# A nanobody at the surface of thioredoxin

The target is thioredoxin: MVLAITDQTFEEEVLKSTQPVLVDLWAPWCGPCRMVGPIIESLSEKNKGKFKFCKLNVDENQRIASSYNIMSIPTLMFFKDSKVVDMVVGAVPEEALQQKIDSLLS

The starting nanobody, numbered sequentially rather than by an antibody scheme: QVQLQESGGGLVQAGGSLRLSCAASGRNYRTEGMGWYRQAPGKERELVATITRSGRATYADSVRGRFTIARDNAKNTVYLQMNSLNPEDTAVYYCNAGVEGLSAPYVLLYWGQGTQVTVSS

A model of the two together, with the target as the first chain:
Amino acid sequence: MVLAITDQTFEEEVLKSTQPVLVDLWAPWCGPCRMVGPIIESLSEKNKGKFKFCKLNVDENQRIASSYNIMSIPTLMFFKDSKVVDMVVGAVPEEALQQKIDSLLS
Amino acid sequence: QVQLQESGGGLVQAGGSLRLSCAASGRNYRTEGMGWYRQAPGKERELVATITRSGRATYADSVRGRFTIARDNAKNTVYLQMNSLNPEDTAVYYCNAGVEGLSAPYVLLYWGQGTQVTVSS
């Protein structure tokens, strides 16, 4: 399950998470973003209990996108221990994202 | 490489209308989504309206029924028709656009410099 978060819930759901977190930064009008959505949903089921998955609509949540200098979408931010530890720009294959998830769990 | 230029702002009496325009200049890149945001003094920037390339529009509740977003894909231009303006609409209005990237599928986000809209009572 992918949790929809906002500027107001970001600290609690991402920075204070005890699990590593993937945050999908997206917008409804963004074609490539729609390609990523199903991939993130699939990964959330395959890594249930090990990794947390969130999505943030940047149209409605400008503060987080601005604070991380997001210049393109989709952008997938990987958080561990309250810090960004990796970023992926663009729609990429599920296998590539699973490899990054695996490396952060080891 | 893409620059967004807003126009059409200014001073208007309450109840009046303005039409904002924002043109993307540069290479013939395909714009995906386009939109308008605004920022009043002391407030955070907020969404006003977005429009997809196919013409599907989304509006903030505060402007629904009064503002209309439209786009001309051939000119890479987005418009905001603002009717029944009130003093709470006073803000700097910014346009933005997503522009299709060339490598992995993504869009680059561009912002204009902003145009001031002032609604007097």

Every structure and every effect on binding described here is a computed prediction, not a measurement.

## The three CDR loops

What does L109->W do in the nanobody's CDR3?

Result: The variant is expected to be a weaker binder. L109 rests against target W29, M71 and I73, and its backbone hydrogen-bonds to that of M71. With tryptophan, no reliable pose emerges, perhaps because the rigid indole cannot fit where leucine does. The starting design remains the current lead.

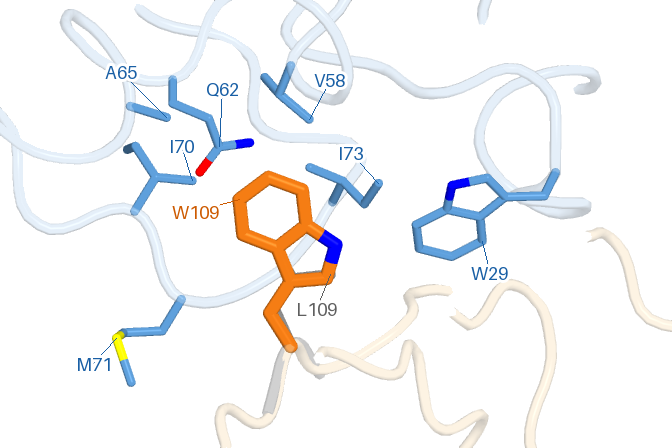
L109->W near target W29, M71 and I73, with the old side chain gray, the new one orange and target residues blue. Here and below, any dashes link polar atoms that lie close in one sampled model; the description keeps to bonds found in a majority of the models.

What follows from E32->D/G33->S in CDR1?

Result: A much weaker binder is expected. Binder E32 lies against target W29, which G33 only grazes, and the variant has no dependable pose. Shortening the acid or replacing the flexible glycine could be responsible, but this step cannot separate them.

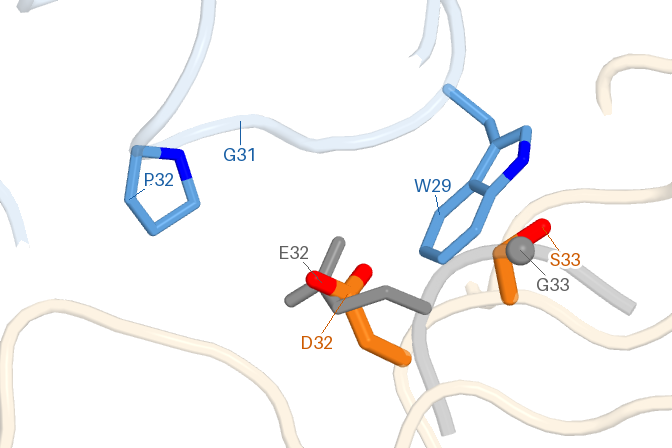
E32->D/G33->S beside target W29, G31 and P32.

How does CDR3 take Y106->F/V107->P?

Result: This pair is expected to make a much weaker binder. Binder Y106 contacts target S72 and V89, while V107 contacts W29, P32 and I73 and pairs with the I73 backbone. The variant cannot be placed with confidence. Proline lacks the amide hydrogen that backbone pairing often needs, making it a plausible culprit, though neither substitution is tested alone.

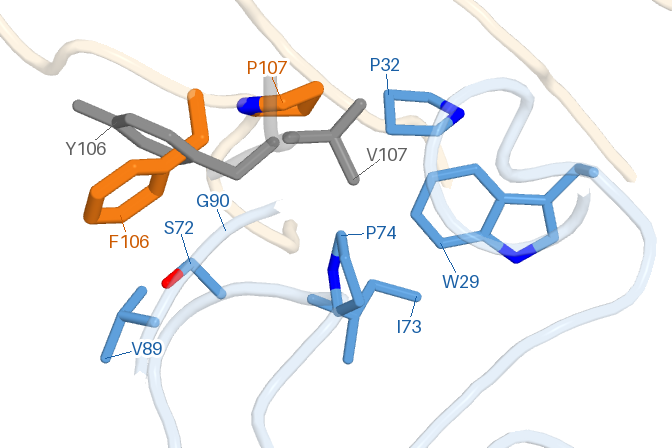
Y106->F/V107->P with target W29, P32, S72, I73 and V89.

Does T52->V in CDR2 make a difference?

Result: We expect a weaker binder. Both threonine and valine lean on target W29, so the contacts do not explain the drop. The two are similar in shape, which suggests that the hydroxyl has some value here.

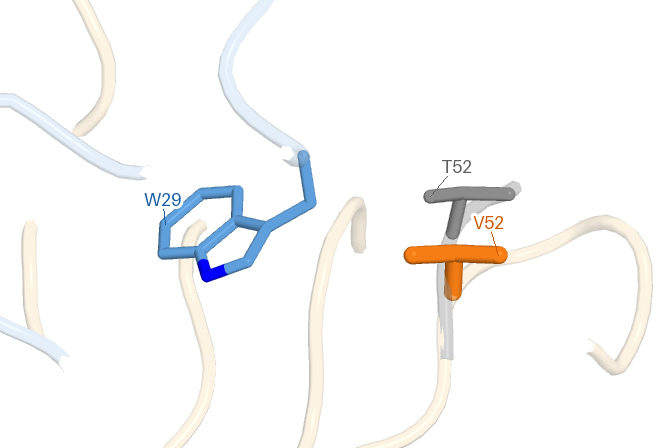
T52->V next to target W29.

What happens with G33->Y in CDR1?

Result: The nanobody is expected to become a weaker binder. Glycine leaves only a faint contact with target W29, but adding an aromatic ring yields no trustworthy pose. Extra surface beside the tryptophan is apparently not enough.

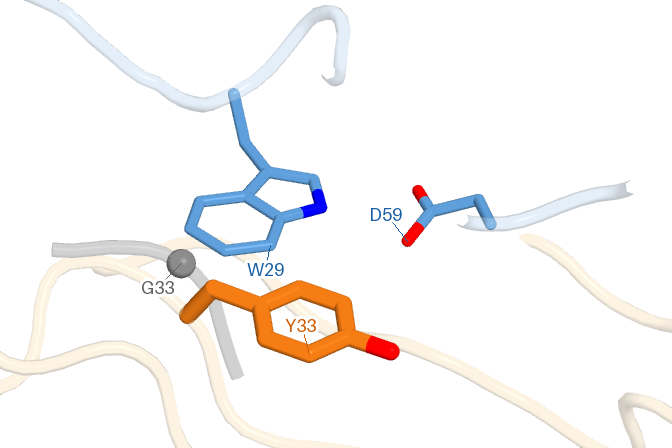
G33->Y near target W29 and D59.

And V107->Y in CDR3?

Result: This too is expected to be a weaker binder. Tyrosine keeps the backbone bond to target I73 and the contacts with W29 and P32, but trades packing against I73 for C30. Elsewhere, binder E44 reaches target R63 and T50 reaches D59. However, binder Y37 loses a hydrogen bond to D59, T52 leaves W29, and Y106 leaves V89. The larger ring seems to unsettle the surrounding fit.

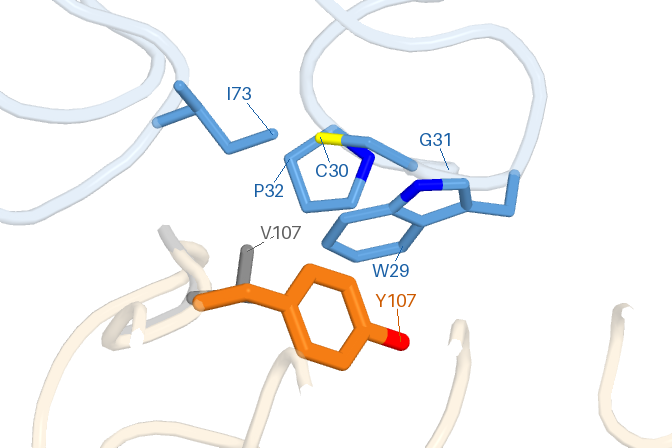
V107->Y among target W29, C30, P32 and I73.

## The base and middle of CDR3

What comes of G98->S?

Result: The expectation is a much weaker binder. G98 hardly meets target W29, yet with serine the model finds no convincing pose. Glycine may allow a backbone shape that the loop needs, although the contacts cannot show this.

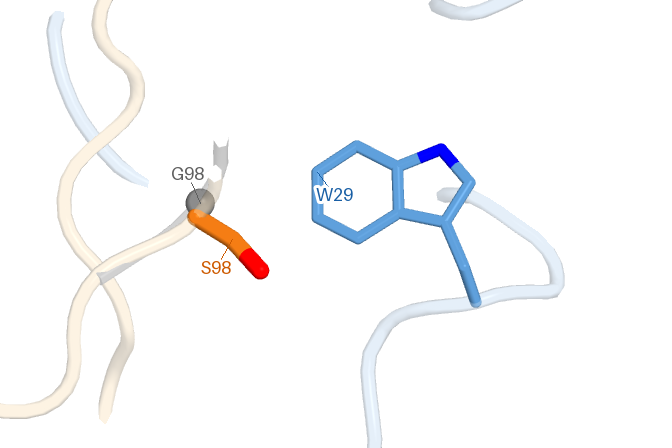
G98->S beside target W29.

What does P105->N change?

Result: The variant is expected to be a much stronger binder and becomes the current lead. Proline sits against target P32 and A91, with a backbone bond to A91. Asparagine preserves that bond, packs against G90 and A91, and adds a side-chain hydrogen bond to the A91 backbone. Its amide probably suits this spot because it can satisfy an exposed backbone group, which proline's ring cannot.

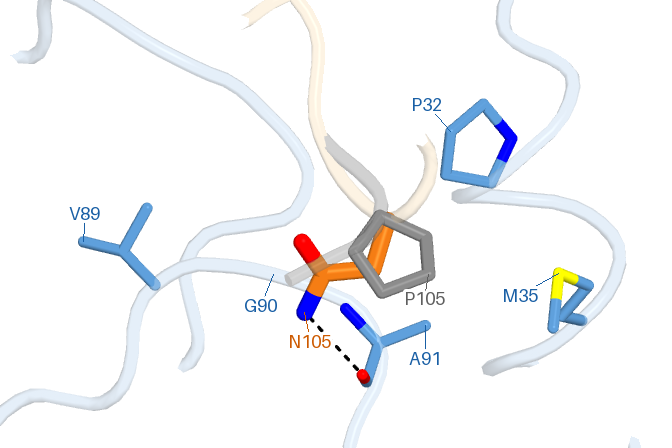
P105->N near target P32, G90 and A91.

## CDR1 and CDR3 around the target's W29

With N105 in place, how does G33->V fare?

Result: It is expected to be a much weaker binder than the current lead. The light touch of glycine on target W29 gives way to a complex with no reliable pose. A side chain that branches so close to the backbone may be awkward here.

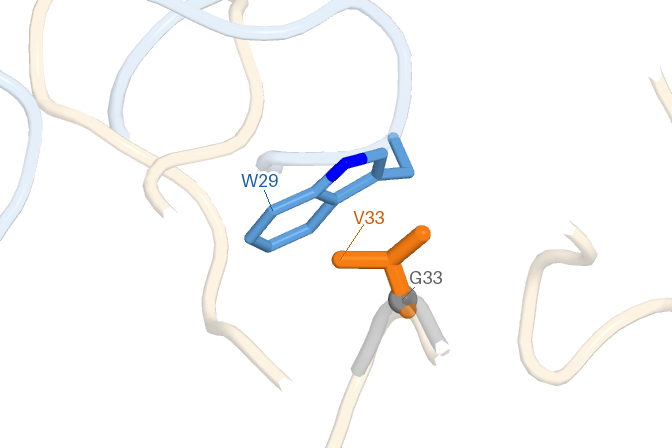
G33->V beside target W29, with the variant laid onto the earlier design's pose.

What about G98->T/N105->P?

Result: Again, a much weaker binder is expected. Restoring proline removes the amide that bonds to target A91, while threonine replaces the glycine near W29. No credible pose remains. Since the starting design has a defined pose with P105, threonine likely contributes to the damage.

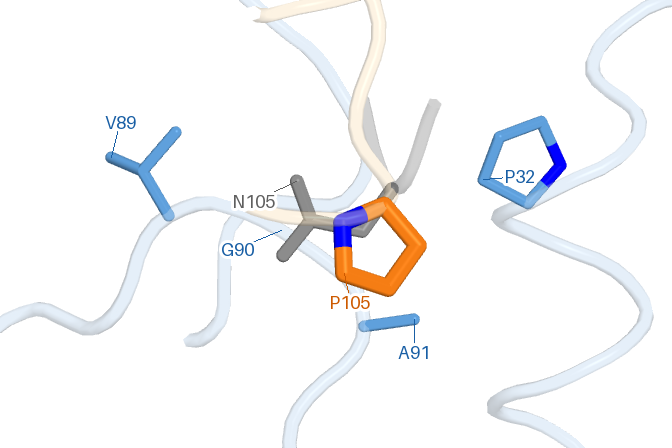
N105->P with target P32, V89, G90 and A91.

How does CDR3 respond to G98->W/A104->Y?

Result: The pair is expected to give a much weaker binder. Unlike glycine, W98 makes broad contact with target W29, V58, M71, S72 and I73, while Y104 merely brushes P32, as alanine does. The pose shifts: binder L47 and T50 meet target Q62, and V107 meets C30. Binder Y37 loses its bond to the D59 backbone and its packing against D59 and Q62. The new contacts may come at the cost of a better overall seating, though the substitutions are not separated.

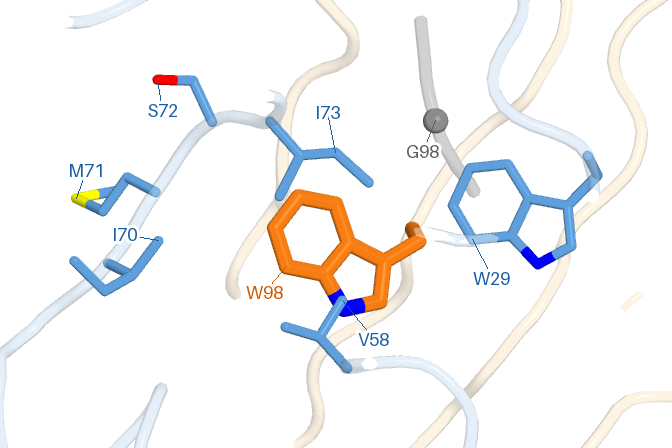
G98->W among target W29, V58, M71, S72 and I73.

What is the effect of Y106->S?

Result: We expect a weaker binder. In the current lead, tyrosine rests on target V89. Serine only skims P32, I73, P74 and G90, and is probably too short to cover the hydrophobic valine.

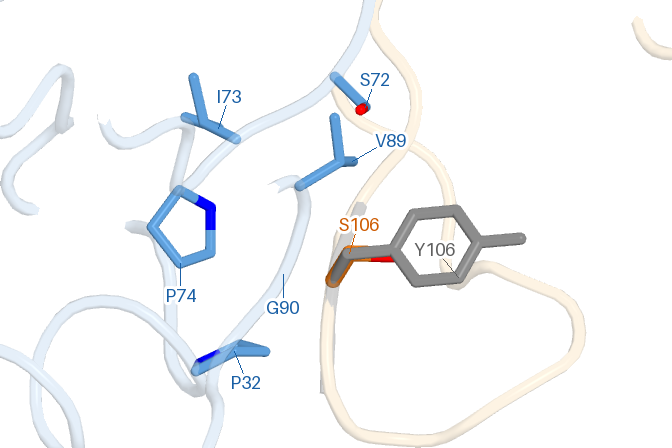
Y106->S with target P32, I73, P74, V89 and G90.

Where does G33->R/Y106->H leave the design?

Result: It is expected to be about as strong a binder as the current lead, which stays. Arginine goes beyond glycine's faint contact, lying against target W29 and forming a salt bridge with D59. Histidine gives up the packing on V89 and only brushes nearby residues. Binder T52 also loses W29, and V107 no longer packs against I73. A gain at position 33 may offset a loss at 106.

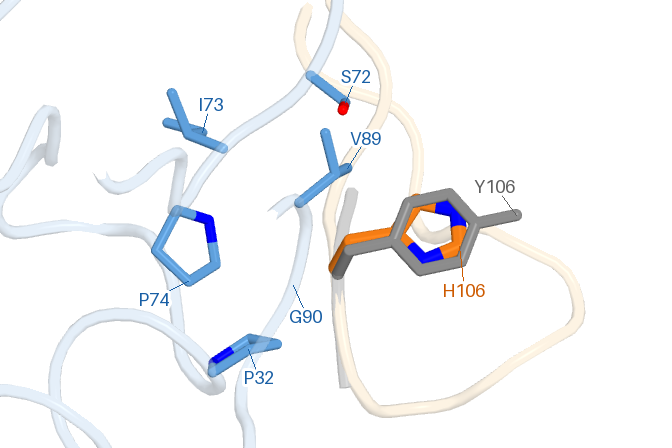
Y106->H near target S72, I73, P74, V89 and G90.

What does G33->K do on its own?

Result: A stronger binder is expected, and this becomes the current lead. Lysine lays its chain against target W29, which glycine scarcely reaches, and forms a salt bridge with D59. Binder T52 loses contact with W29, and N105 with G90. A flexible hydrocarbon stem ending in a positive charge seems well matched to an aromatic ring with an acid nearby.

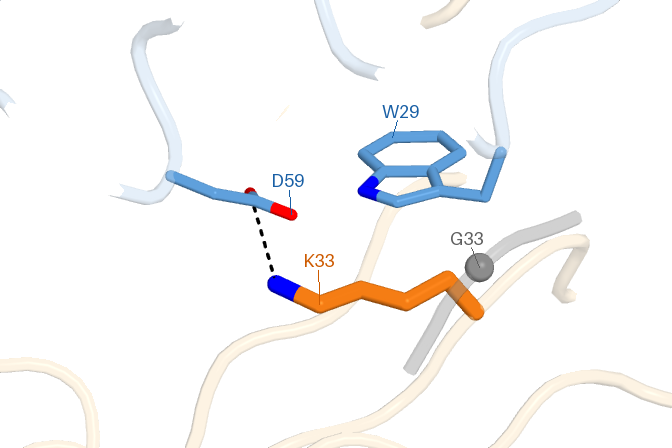
G33->K with target W29 and D59.

How does L109->V compare?

Result: The variant is expected to be a weaker binder. Valine keeps the backbone bond to target M71 but loses leucine's packing against W29, M71 and I73. Together with the tryptophan step, this suggests a hydrophobic site that is particular about size.

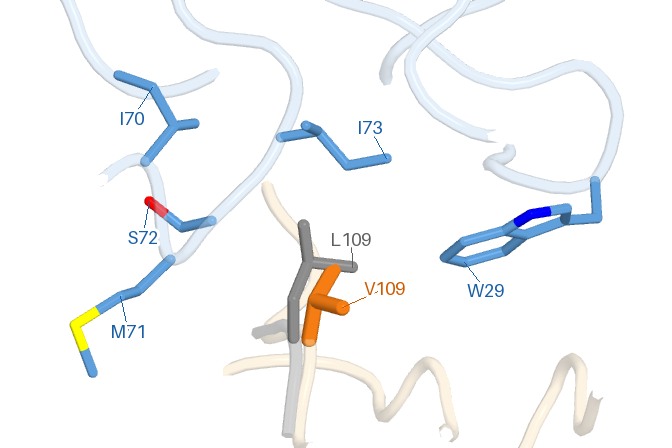
L109->V near target W29, M71 and I73.

## The loops near the target's D59, M71 and V89

What do we get from T50->N/L108->R, in CDR2 and CDR3?

Result: The pair is expected to make a stronger binder and is carried forward as the current lead. Threonine hardly reaches target D59, whereas N50 hydrogen-bonds to it. R108, like leucine, only grazes M71 and S72. Binder R45 gains a hydrogen bond to target Q62, while K33 loses its salt bridge and Y37 loses its packing and backbone bond with D59. The new bond from N50 is an attractive explanation, but neither substitution can be credited alone.

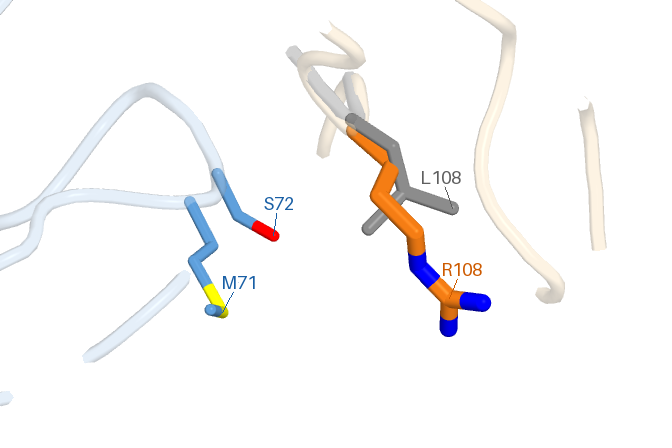
L108->R beside target M71 and S72.

What happens now with K33->T?

Result: The expectation is a weaker binder. Both residues contact target W29, and the salt bridge is already absent, so the contacts offer no clear cause. Lysine's reach or its charge near D59 may still help.

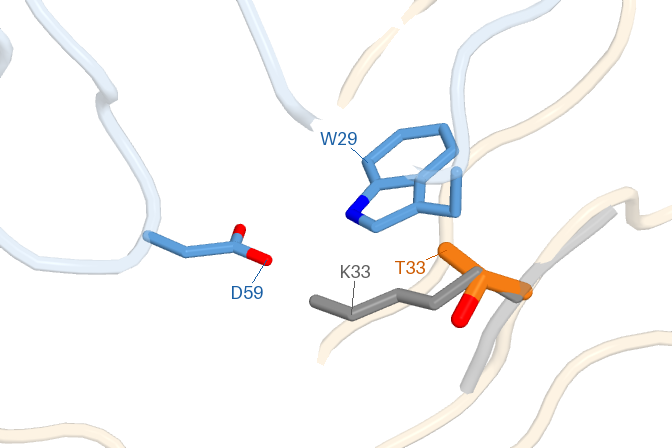
K33->T near target W29 and D59.

And K33->Y?

Result: This is expected to be a much weaker binder. Tyrosine also meets target W29, but binder E32 loses its contact there, and a new hydrogen bond from binder Y37 to target Q62 does not compensate. As in the earlier tyrosine step, a rigid, uncharged ring seems a poor match for position 33.

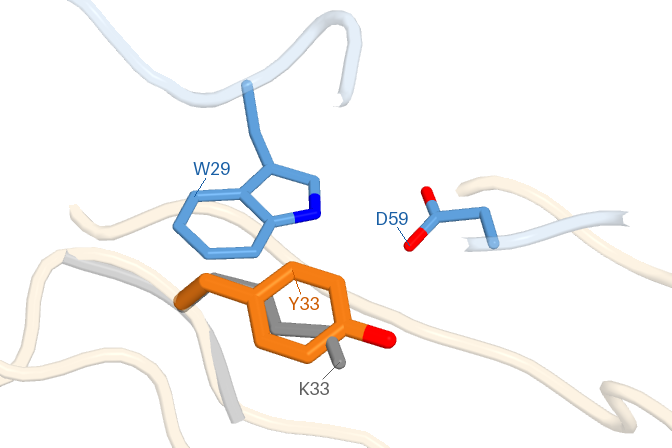
K33->Y with target W29 and D59.

What does Y106->R bring?

Result: We expect a binder of about the same strength, so the current lead keeps Y106. Arginine rests on target V89 just as tyrosine does, although binder E32 loses contact with W29. Set beside serine, this suggests that reaching V89 matters more than having an aromatic ring.

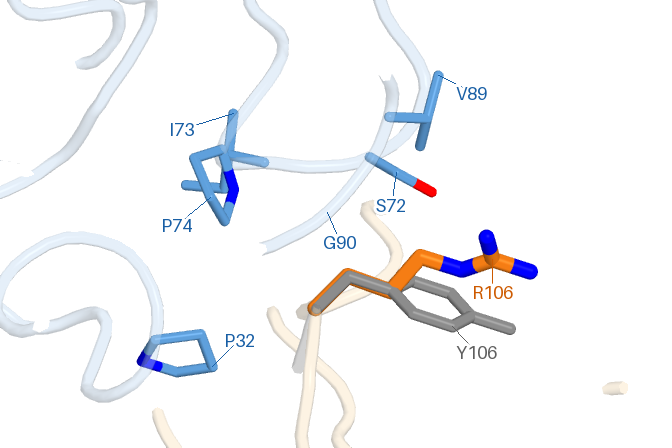
Y106->R with target P32, S72, I73, P74 and V89.

## The whole interface

The best design carries G33->K/T50->N/P105->N/L108->R. It has a confidently modelled interface and is expected to be a much stronger binder than the starting nanobody.

Its sequence is: QVQLQESGGGLVQAGGSLRLSCAASGRNYRTEKMGWYRQAPGKERELVANITRSGRATYADSVRGRFTIARDNAKNTVYLQMNSLNPEDTAVYYCNAGVEGLSANYVRLYWGQGTQVTVSS

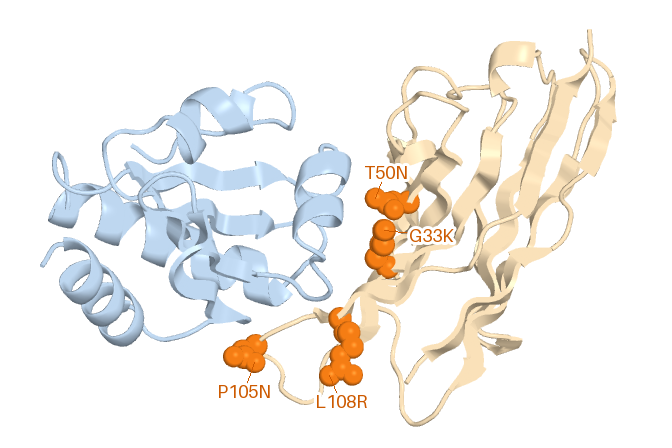
The final complex, with the target pale blue, the binder pale orange and the side chains that differ from the start as orange spheres.

What does thioredoxin want from a binder? The predictions favor a CDR3 whose backbone pairs with the target's, through N105 to A91, V107 to I73 and L109 to M71. They prefer a hydrogen-bonding amide at binder position 105, a side chain long enough to reach target V89 at 106, a compact valine at 107 and leucine at 109.

Target W29 is the hub, contacted by binder E32, K33, V107 and L109. At position 33, the predictions favor a long, flexible, positive side chain, with lysine the best supported. Target D59 takes hydrogen bonds from binder Y37 and N50, though N50 is only tested together with R108. The framework completes the interface, with Y37, R45 and W111 at target Q62, and E44 at R63.

The predictions argue against replacing binder G98 or exchanging T52 for valine. They also disfavor valine, threonine or tyrosine at 33, serine at 106, tyrosine and probably proline at 107, and valine or tryptophan at 109.